Designing a minibinder against phosphoserine phosphatase

The target is phosphoserine phosphatase from Actinomycetes.

Target sequence: MTFLHVFDMDGTLIRGTSASVQVARTCETEAELADLERAFSAGEIDTKAFAAALHAMWSDVTEEHVDRAFADTPFLDGIADVCADIRERGERSIVVTMSPDFFARRLLGFGFDDVAASRFPALPFARPLDPDAILVPQDKVRIVEESRQAAEIPVERCVAYGDSMSDAPLFGHLAHSVAVNADHHLAGIAGAEYRGTSLLEAYARGRELVAAA

Starting binder sequence: SERERRLEEVVAEVYRKARRAKRLYDQVVARGGLSKADKERLENAKRQLKAAAEFVEEMKDDLSKYQDFQNLVGMLESIIERLEEIQERQRRQ

Predicted starting complex, target first:
Amino acid sequence: MTFLHVFDMDGTLIRGTSASVQVARTCETEAELADLERAFSAGEIDTKAFAAALHAMWSDVTEEHVDRAFADTPFLDGIADVCADIRERGERSIVVTMSPDFFARRLLGFGFDDVAASRFPALPFARPLDPDAILVPQDKVRIVEESRQAAEIPVERCVAYGDSMSDAPLFGHLAHSVAVNADHHLAGIAGAEYRGTSLLEAYARGRELVAAA
Amino acid sequence: SERERRLEEVVAEVYRKARRAKRLYDQVVARGGLSKADKERLENAKRQLKAAAEFVEEMKDDLSKYQDFQNLVGMLESIIERLEEIQERQRRQ
């Protein structure tokens, strides 16, 4: 019987920052992004409005900007080794993130089997954002259900790795979860916790959970 | 202020109730079904979901971390849905 490992990107695979911040650094929009993040956190704008604001703010962002952002991103150590171990065991891995697909899809280079992300138009943007393609936290539950069912994996054989309350619906849905450098409230909900710089060690906590099941 | 202190106390209590609901789910999964006592806990979790959802909407303008509380409501919804699926499967047997 195989397992599905589900990874958040921002704060989980990326230490101490987010894909949006990394992109904002390449085009000097960090202050504008911070204002948007504060408004989103307070509920003044929703996820779709946040994505629309990014789309407008980054009208001149190119693939080259995103390549630089990705190259400068402080990823946890050992991501490729984790992906290789999952595959060697005949298990599956997926990244599920609300962040833009133009950044997140680059993670396939580490060896993840799939990446599900908010779909943005091709860079540089010349088409309007499709609000129905922007993910919200509940969509992580739906995507995991679709992915596990397509691979015929029982819900009890799914493990989530995450850092923030945006992962809370998924952590509530699954029996196995690892809080990685996480918000205190999420850590209090998770089945295990890891703080540090190695995804291999976070993944070891996930292995312990599935071994006990 | 008094309003801010009261808000913080309610927020902390909502998080504690959410953790309790998650533990119920984990225990039910480990046992492979709901006991009679678990069914009462499930009904309590449903009341807690309704209260949390109402609180979030009532206090929307006062919450700097409003989105986190919406995610907490989403977590409770996921837990309850999973428990109800287990309960329904058990009833058919």

All structures and binding effects described here are predicted by a computer model, and none is measured in a laboratory.

1. The starting binder is the first template, the best design so far on which substitutions are made. R41Y replaces an arginine in its second helix that has no stable contact with the target. Predicted binding is greatly reduced, and the variant is dropped. The tyrosine finds no partner either, but elsewhere binder Y15 and Y25 lose their packing on target M165 and H173, respectively. The effect appears indirect, with no clear cause.

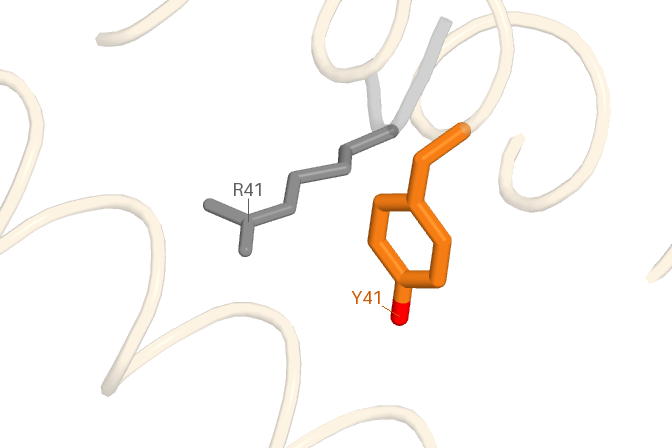
R41Y, with the old side chain in gray and the new one in orange; target residues, blue in close-ups, are too distant to appear here. Only one of the repeated predictions is pictured each time, with dashes for its possible hydrogen bonds; a bond that most other predictions lack is treated as absent in the text.

2. Y15I and K22G both alter the first helix. Binder Y15 rests against target M165 and H185, while K22 lies on target G172 and hydrogen bonds to the backbone of L174. The pair is predicted to be severely damaging and is not kept. The model cannot place this variant with confidence. Shorter side chains may fail to reach the target, and glycine may also loosen the helix, but the two substitutions cannot be judged separately.

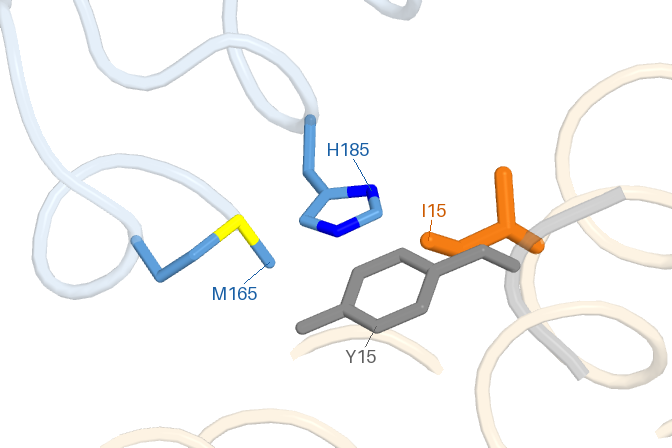
Y15I, overlaid on the template's pose, with target M165 and H185.

3. L63V changes a binder loop residue that grazes target A42, and L72E changes a third-helix leucine that sits against target M165. Predicted binding is sharply reduced, so the template stands. E72 still touches the methionine, but binder Y15 no longer does, and binder S64 loses its hydrogen bonds to target S41 and A42. A charge against a nonpolar side chain is one plausible cost, and a disturbed loop is another.

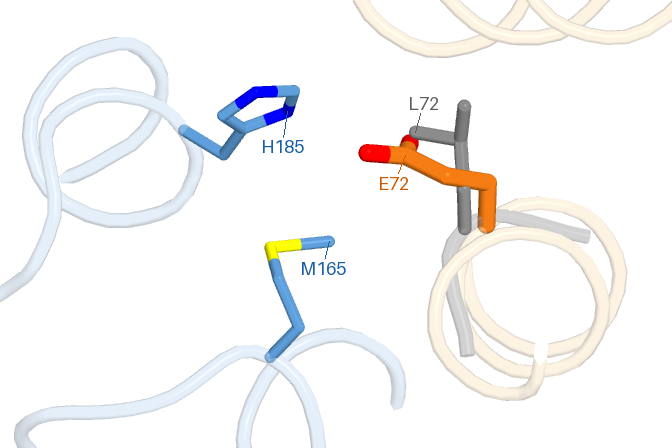
L72E beside target M165 and H185.

4. I79Y puts an aromatic ring in the third helix, where isoleucine lies against target G172. This is predicted to be highly damaging, and isoleucine stays. No reliable pose emerges. Because glycine has no side chain, a neighboring helix can approach its backbone closely, and tyrosine is probably too large for that gap.

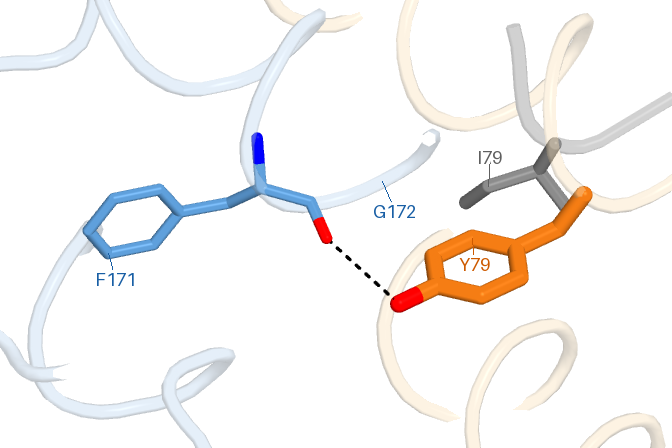
I79Y with target F171 and G172.

5. E8R reverses a first-helix charge that has no lasting target contact, while K65H replaces a loop lysine that just brushes target S41. Predicted binding is greatly reduced, and neither is retained. H65 does gain a hydrogen bond to S41, and R8 makes no stable contact, so the contacts do not account for the loss.

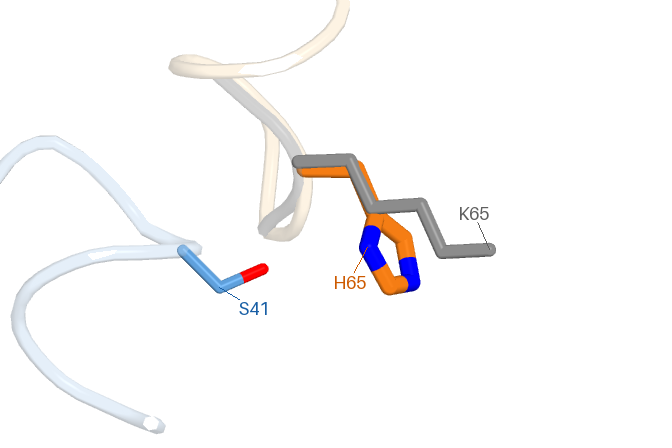
K65H next to target S41.

6. Y15E and Y25M remove two first-helix tyrosines. Y15 contacts target M165 and H185, and Y25 leans on target H173 while hydrogen bonding to its backbone. The variant is predicted to be damaging and is set aside. E15 touches and hydrogen bonds to H185 but misses M165, and M25 only skims the target. The new polar contact may not repay the lost aromatic packing.

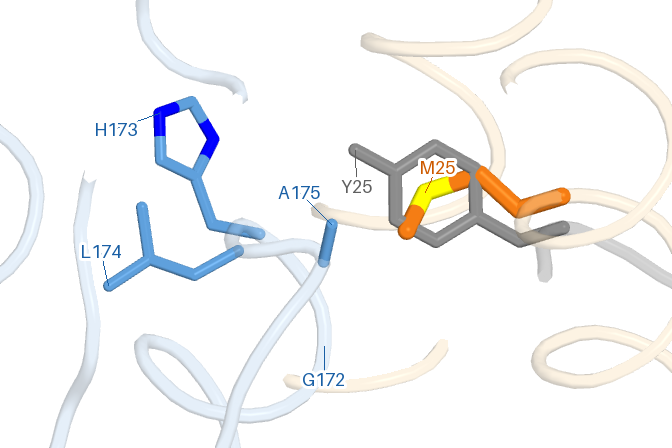
Y25M near target G172, H173, L174 and A175.

7. Y25T removes the tyrosine at target H173, and M75F replaces a third-helix methionine nestled against target A168 and I189. Predicted binding is much reduced, leaving the template as it is. T25 has no stable contact. F75 keeps the methionine's partners and adds target F171 and G172, yet binder S64 loses its bonds to target S41 and A42. The rigid ring might nudge the binder out of position, though Y25T could also be responsible.

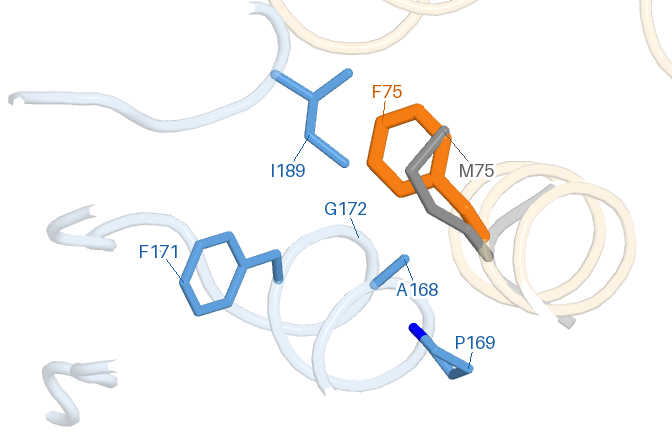
M75F among target A168, P169, F171, G172 and I189.

8. N71W and M75I sit a turn apart on the third helix. N71 touches target P137 and M165 and hydrogen bonds to the M165 backbone, while M75 meets target A168 and I189. Together they are predicted to be severely damaging, and both are discarded. The binder's placement becomes uncertain. A bulky tryptophan beside a branched isoleucine may fit poorly where two slimmer side chains lie.

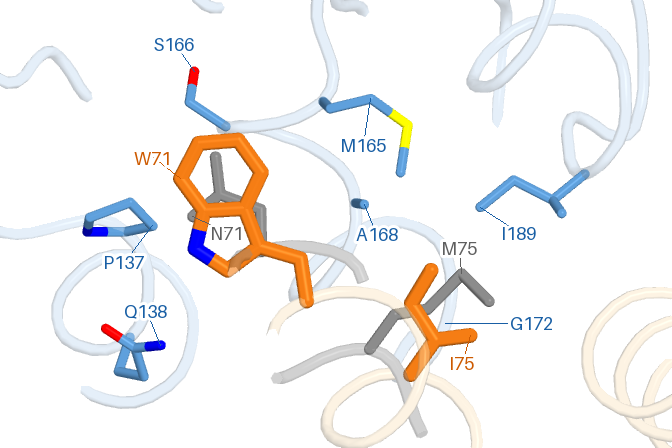
N71W and M75I, with target residues including P137, M165, A168 and I189.

9. Y25N shortens the binder residue that rests on and bonds to target H173, and K65Q changes the loop lysine at the edge of target S41. Predicted binding is reduced, and the template is retained. N25 only grazes target G172, Q65 stays marginal, and binder R82 stops packing against H173. Poorer coverage of that histidine may contribute, although Y25N is not tested alone.

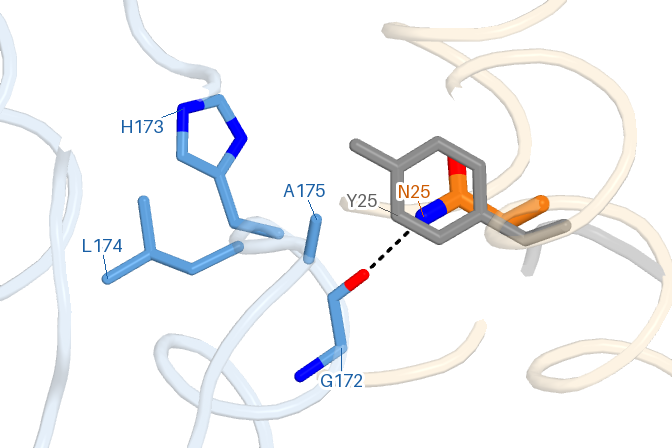
Y25N alongside target G172, H173, L174 and A175.

10. R19M replaces a first-helix arginine lying across target G188 and I189. The substitution is predicted to be damaging and is not adopted. M19 holds only I189. Some new contacts form elsewhere, but binder Y15 leaves target M165, and binder S78 leaves target P169 and H173. The longer arginine may help settle this pose.

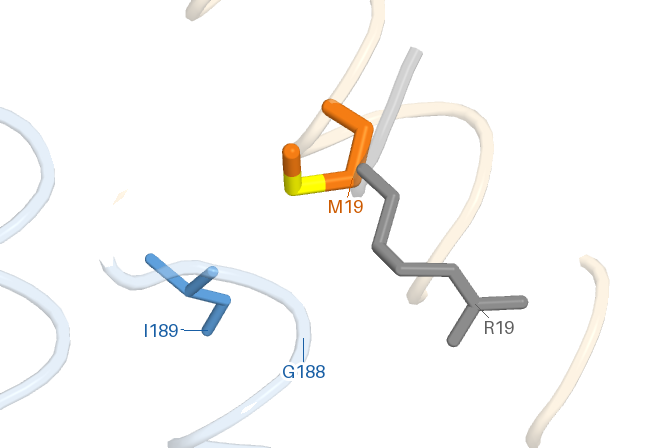
R19M with target G188 and I189.

11. E4R changes a first-helix residue with no stable target contact. It comes with S78V in the third helix, where serine touches target H173 and hydrogen bonds to the backbone of P169. Predicted binding is improved, and this variant becomes the template. V78 gives up the hydrogen bond but stays against H173, while R4 has no steady partner. Binder K22 gains a bond to the target G172 backbone, and Y25 lets go of H173, so that tyrosine contact seems dispensable. A nonpolar side chain may suit position 78, but the charge reversal could also help.

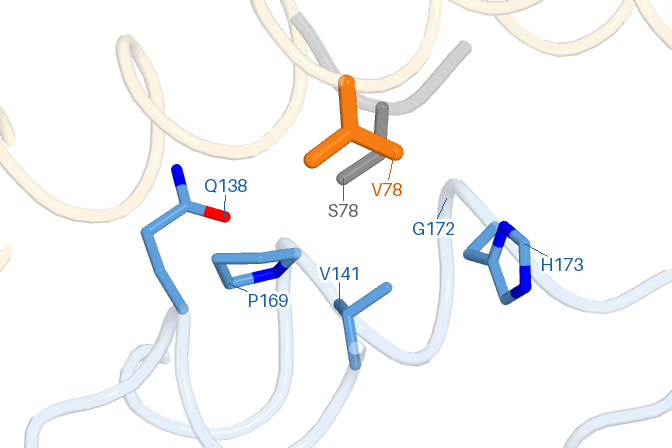
S78V surrounded by target Q138, V141, P169, G172 and H173.

12. K22Q alters a binder lysine that now rests on target G172 and hydrogen bonds to the backbones of F171, G172 and L174. Predicted binding is greatly reduced, so lysine stays. Q22 makes only glancing contacts, and binder Y15 slips off target M165. Lysine's long reach and charged tip probably suit this cluster of backbone carbonyls better than a shorter, neutral amide does.

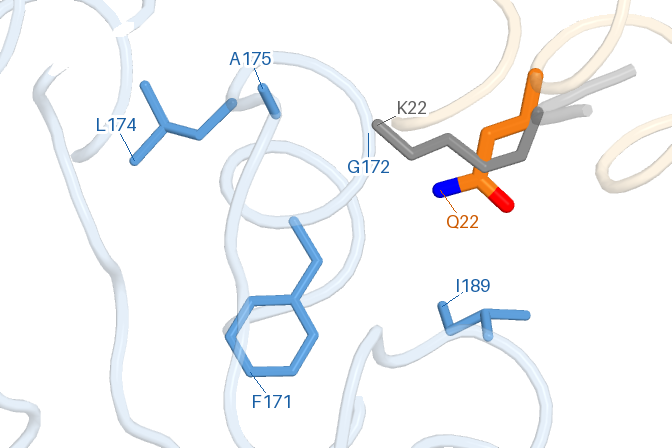
K22Q facing target F171, G172, L174, A175 and I189.

13. L63F and L72F enlarge two binder leucines, the first brushing target A42 and the second pressed against target M165. The combination is predicted to be damaging and is left behind. F63 remains peripheral. F72 spreads over target M165, A168, H185 and I189, while binder N71 loses its bond to the M165 backbone. Crowding is a possible explanation, since touching more residues need not mean fitting better.

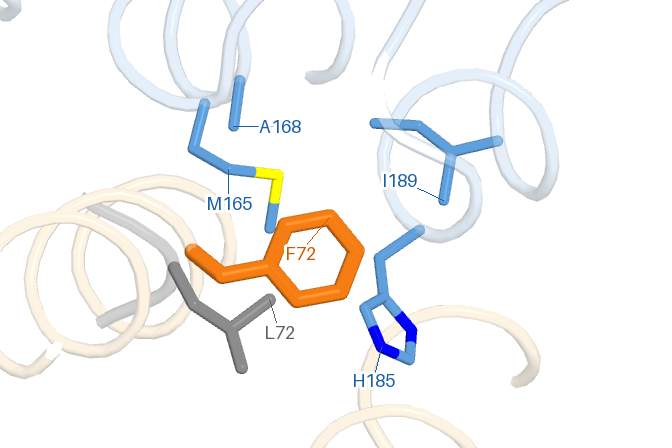
L72F amid target M165, A168, H185 and I189.

14. R41Y in the second helix is paired with Q70E in the third. Neither original residue has a stable target contact. The pair is predicted to be advantageous, and both enter the template. Neither new residue engages the target steadily, though binder K60 gains a hydrogen bond to the target G43 backbone and binder N71 loses its bond to M165. These contacts offer little explanation. R41Y alone fares badly in variant 1, so the difference may come from Q70E or from the inherited E4R and S78V.

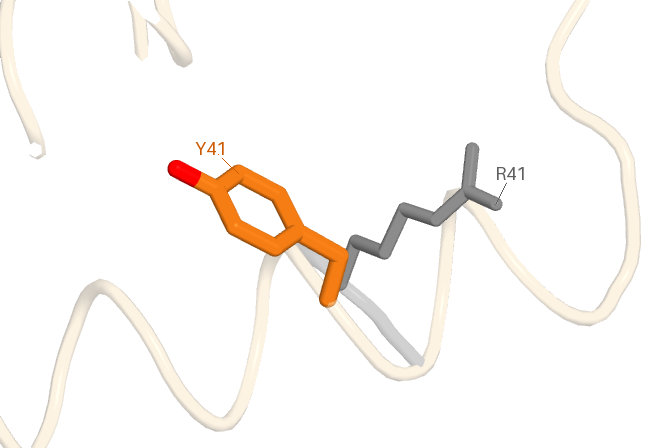
R41Y, with no target residue near enough to draw.

15. R82Y replaces a third-helix arginine that touches and hydrogen bonds to target H173. Predicted binding is improved, and the substitution is carried forward. Y82 itself only grazes target V155 and H173, but the binder shifts its pose. Binder Y15 leaves target M165 and H185, and R19 leaves G188. Binder R3 gains a salt bridge to target E44, R6 bonds to the target G43 backbone, and the second helix now runs along the target. The benefit probably comes from this rearrangement more than from the tyrosine's own contacts.

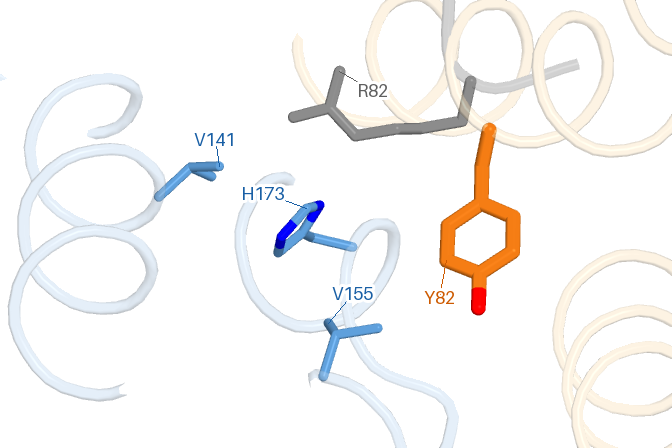
R82Y near target V141, V155 and H173.

16. R3K swaps one positive residue for another at the first helix's salt bridge with target E44. Predicted binding is essentially unchanged, and the template keeps arginine. K3 preserves the bridge and also lies against E44, suggesting that the charge matters more than which side chain carries it.

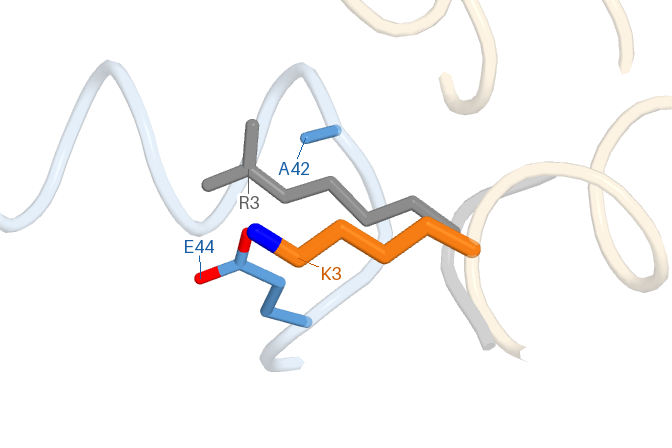
R3K beside target A42 and E44.

17. Q67L changes a third-helix glutamine that contacts target F40 and S41 and shares a backbone-to-backbone hydrogen bond with S41. It is predicted to be tolerated, with no real gain, so glutamine remains. L67 keeps the packing, although both it and binder Y66 lose their backbone bonds to S41. Leucine's nonpolar surface against F40 may offset that loss.

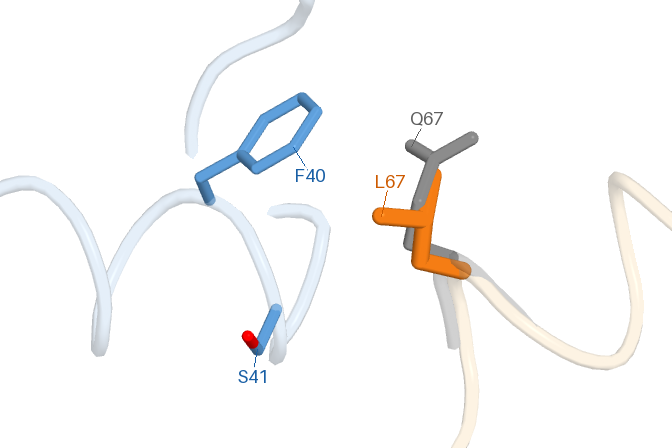
Q67L with target F40 and S41.

The best design overall is variant 15, which carries E4R, R41Y, Q70E, S78V and R82Y. Its predicted binding is greatly improved over the start, and its interface is modelled with confidence.

Final binder sequence: SERRRRLEEVVAEVYRKARRAKRLYDQVVARGGLSKADKEYLENAKRQLKAAAEFVEEMKDDLSKYQDFENLVGMLEVIIEYLEEIQERQRRQ

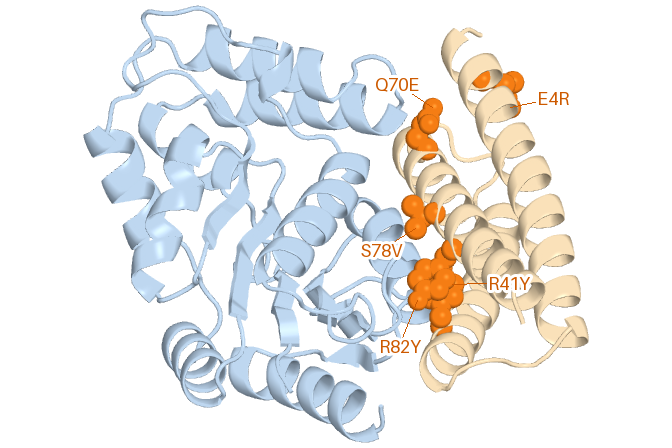
The final complex, with the target in pale blue, the binder in pale orange and side chains that differ from the start as orange spheres.

The predictions favor a third helix with moderately sized nonpolar side chains: binder L72 on target M165, M75 on A168 and I189, V78 on H173, and I79 on G172. Nearby, binder D68 and N71 also contact M165, while Y66 and Q67 hold the target's F40 to G43 stretch. Leucine is tolerated at binder position 67, and either arginine or lysine at position 3 pairs with target E44.

They also favor hydrogen bonds to the target's exposed backbone around F171, G172 and L174. Binder K22 supplies these in the earlier pose. In the final pose, the second helix does so through Y41, N44 and Q48, with R47 reaching the backbone of target I189 and A190. Binder F55, E58 and M59 gather at target H185. These second-helix roles rest on the modelled structure, as only position 41 is varied.

The clearest things to avoid in the binder are tyrosine at 79 and, in the earlier pose, glutamine at 22 or methionine at 19. Aromatic rings at 71, 72 or 75, a negative charge at 72, and replacements for Y15 or Y25 also accompany reduced predicted binding, though only in paired substitutions. Extra contacts alone do not reliably improve the predictions, which appear to reward how well the whole binder sits on the target.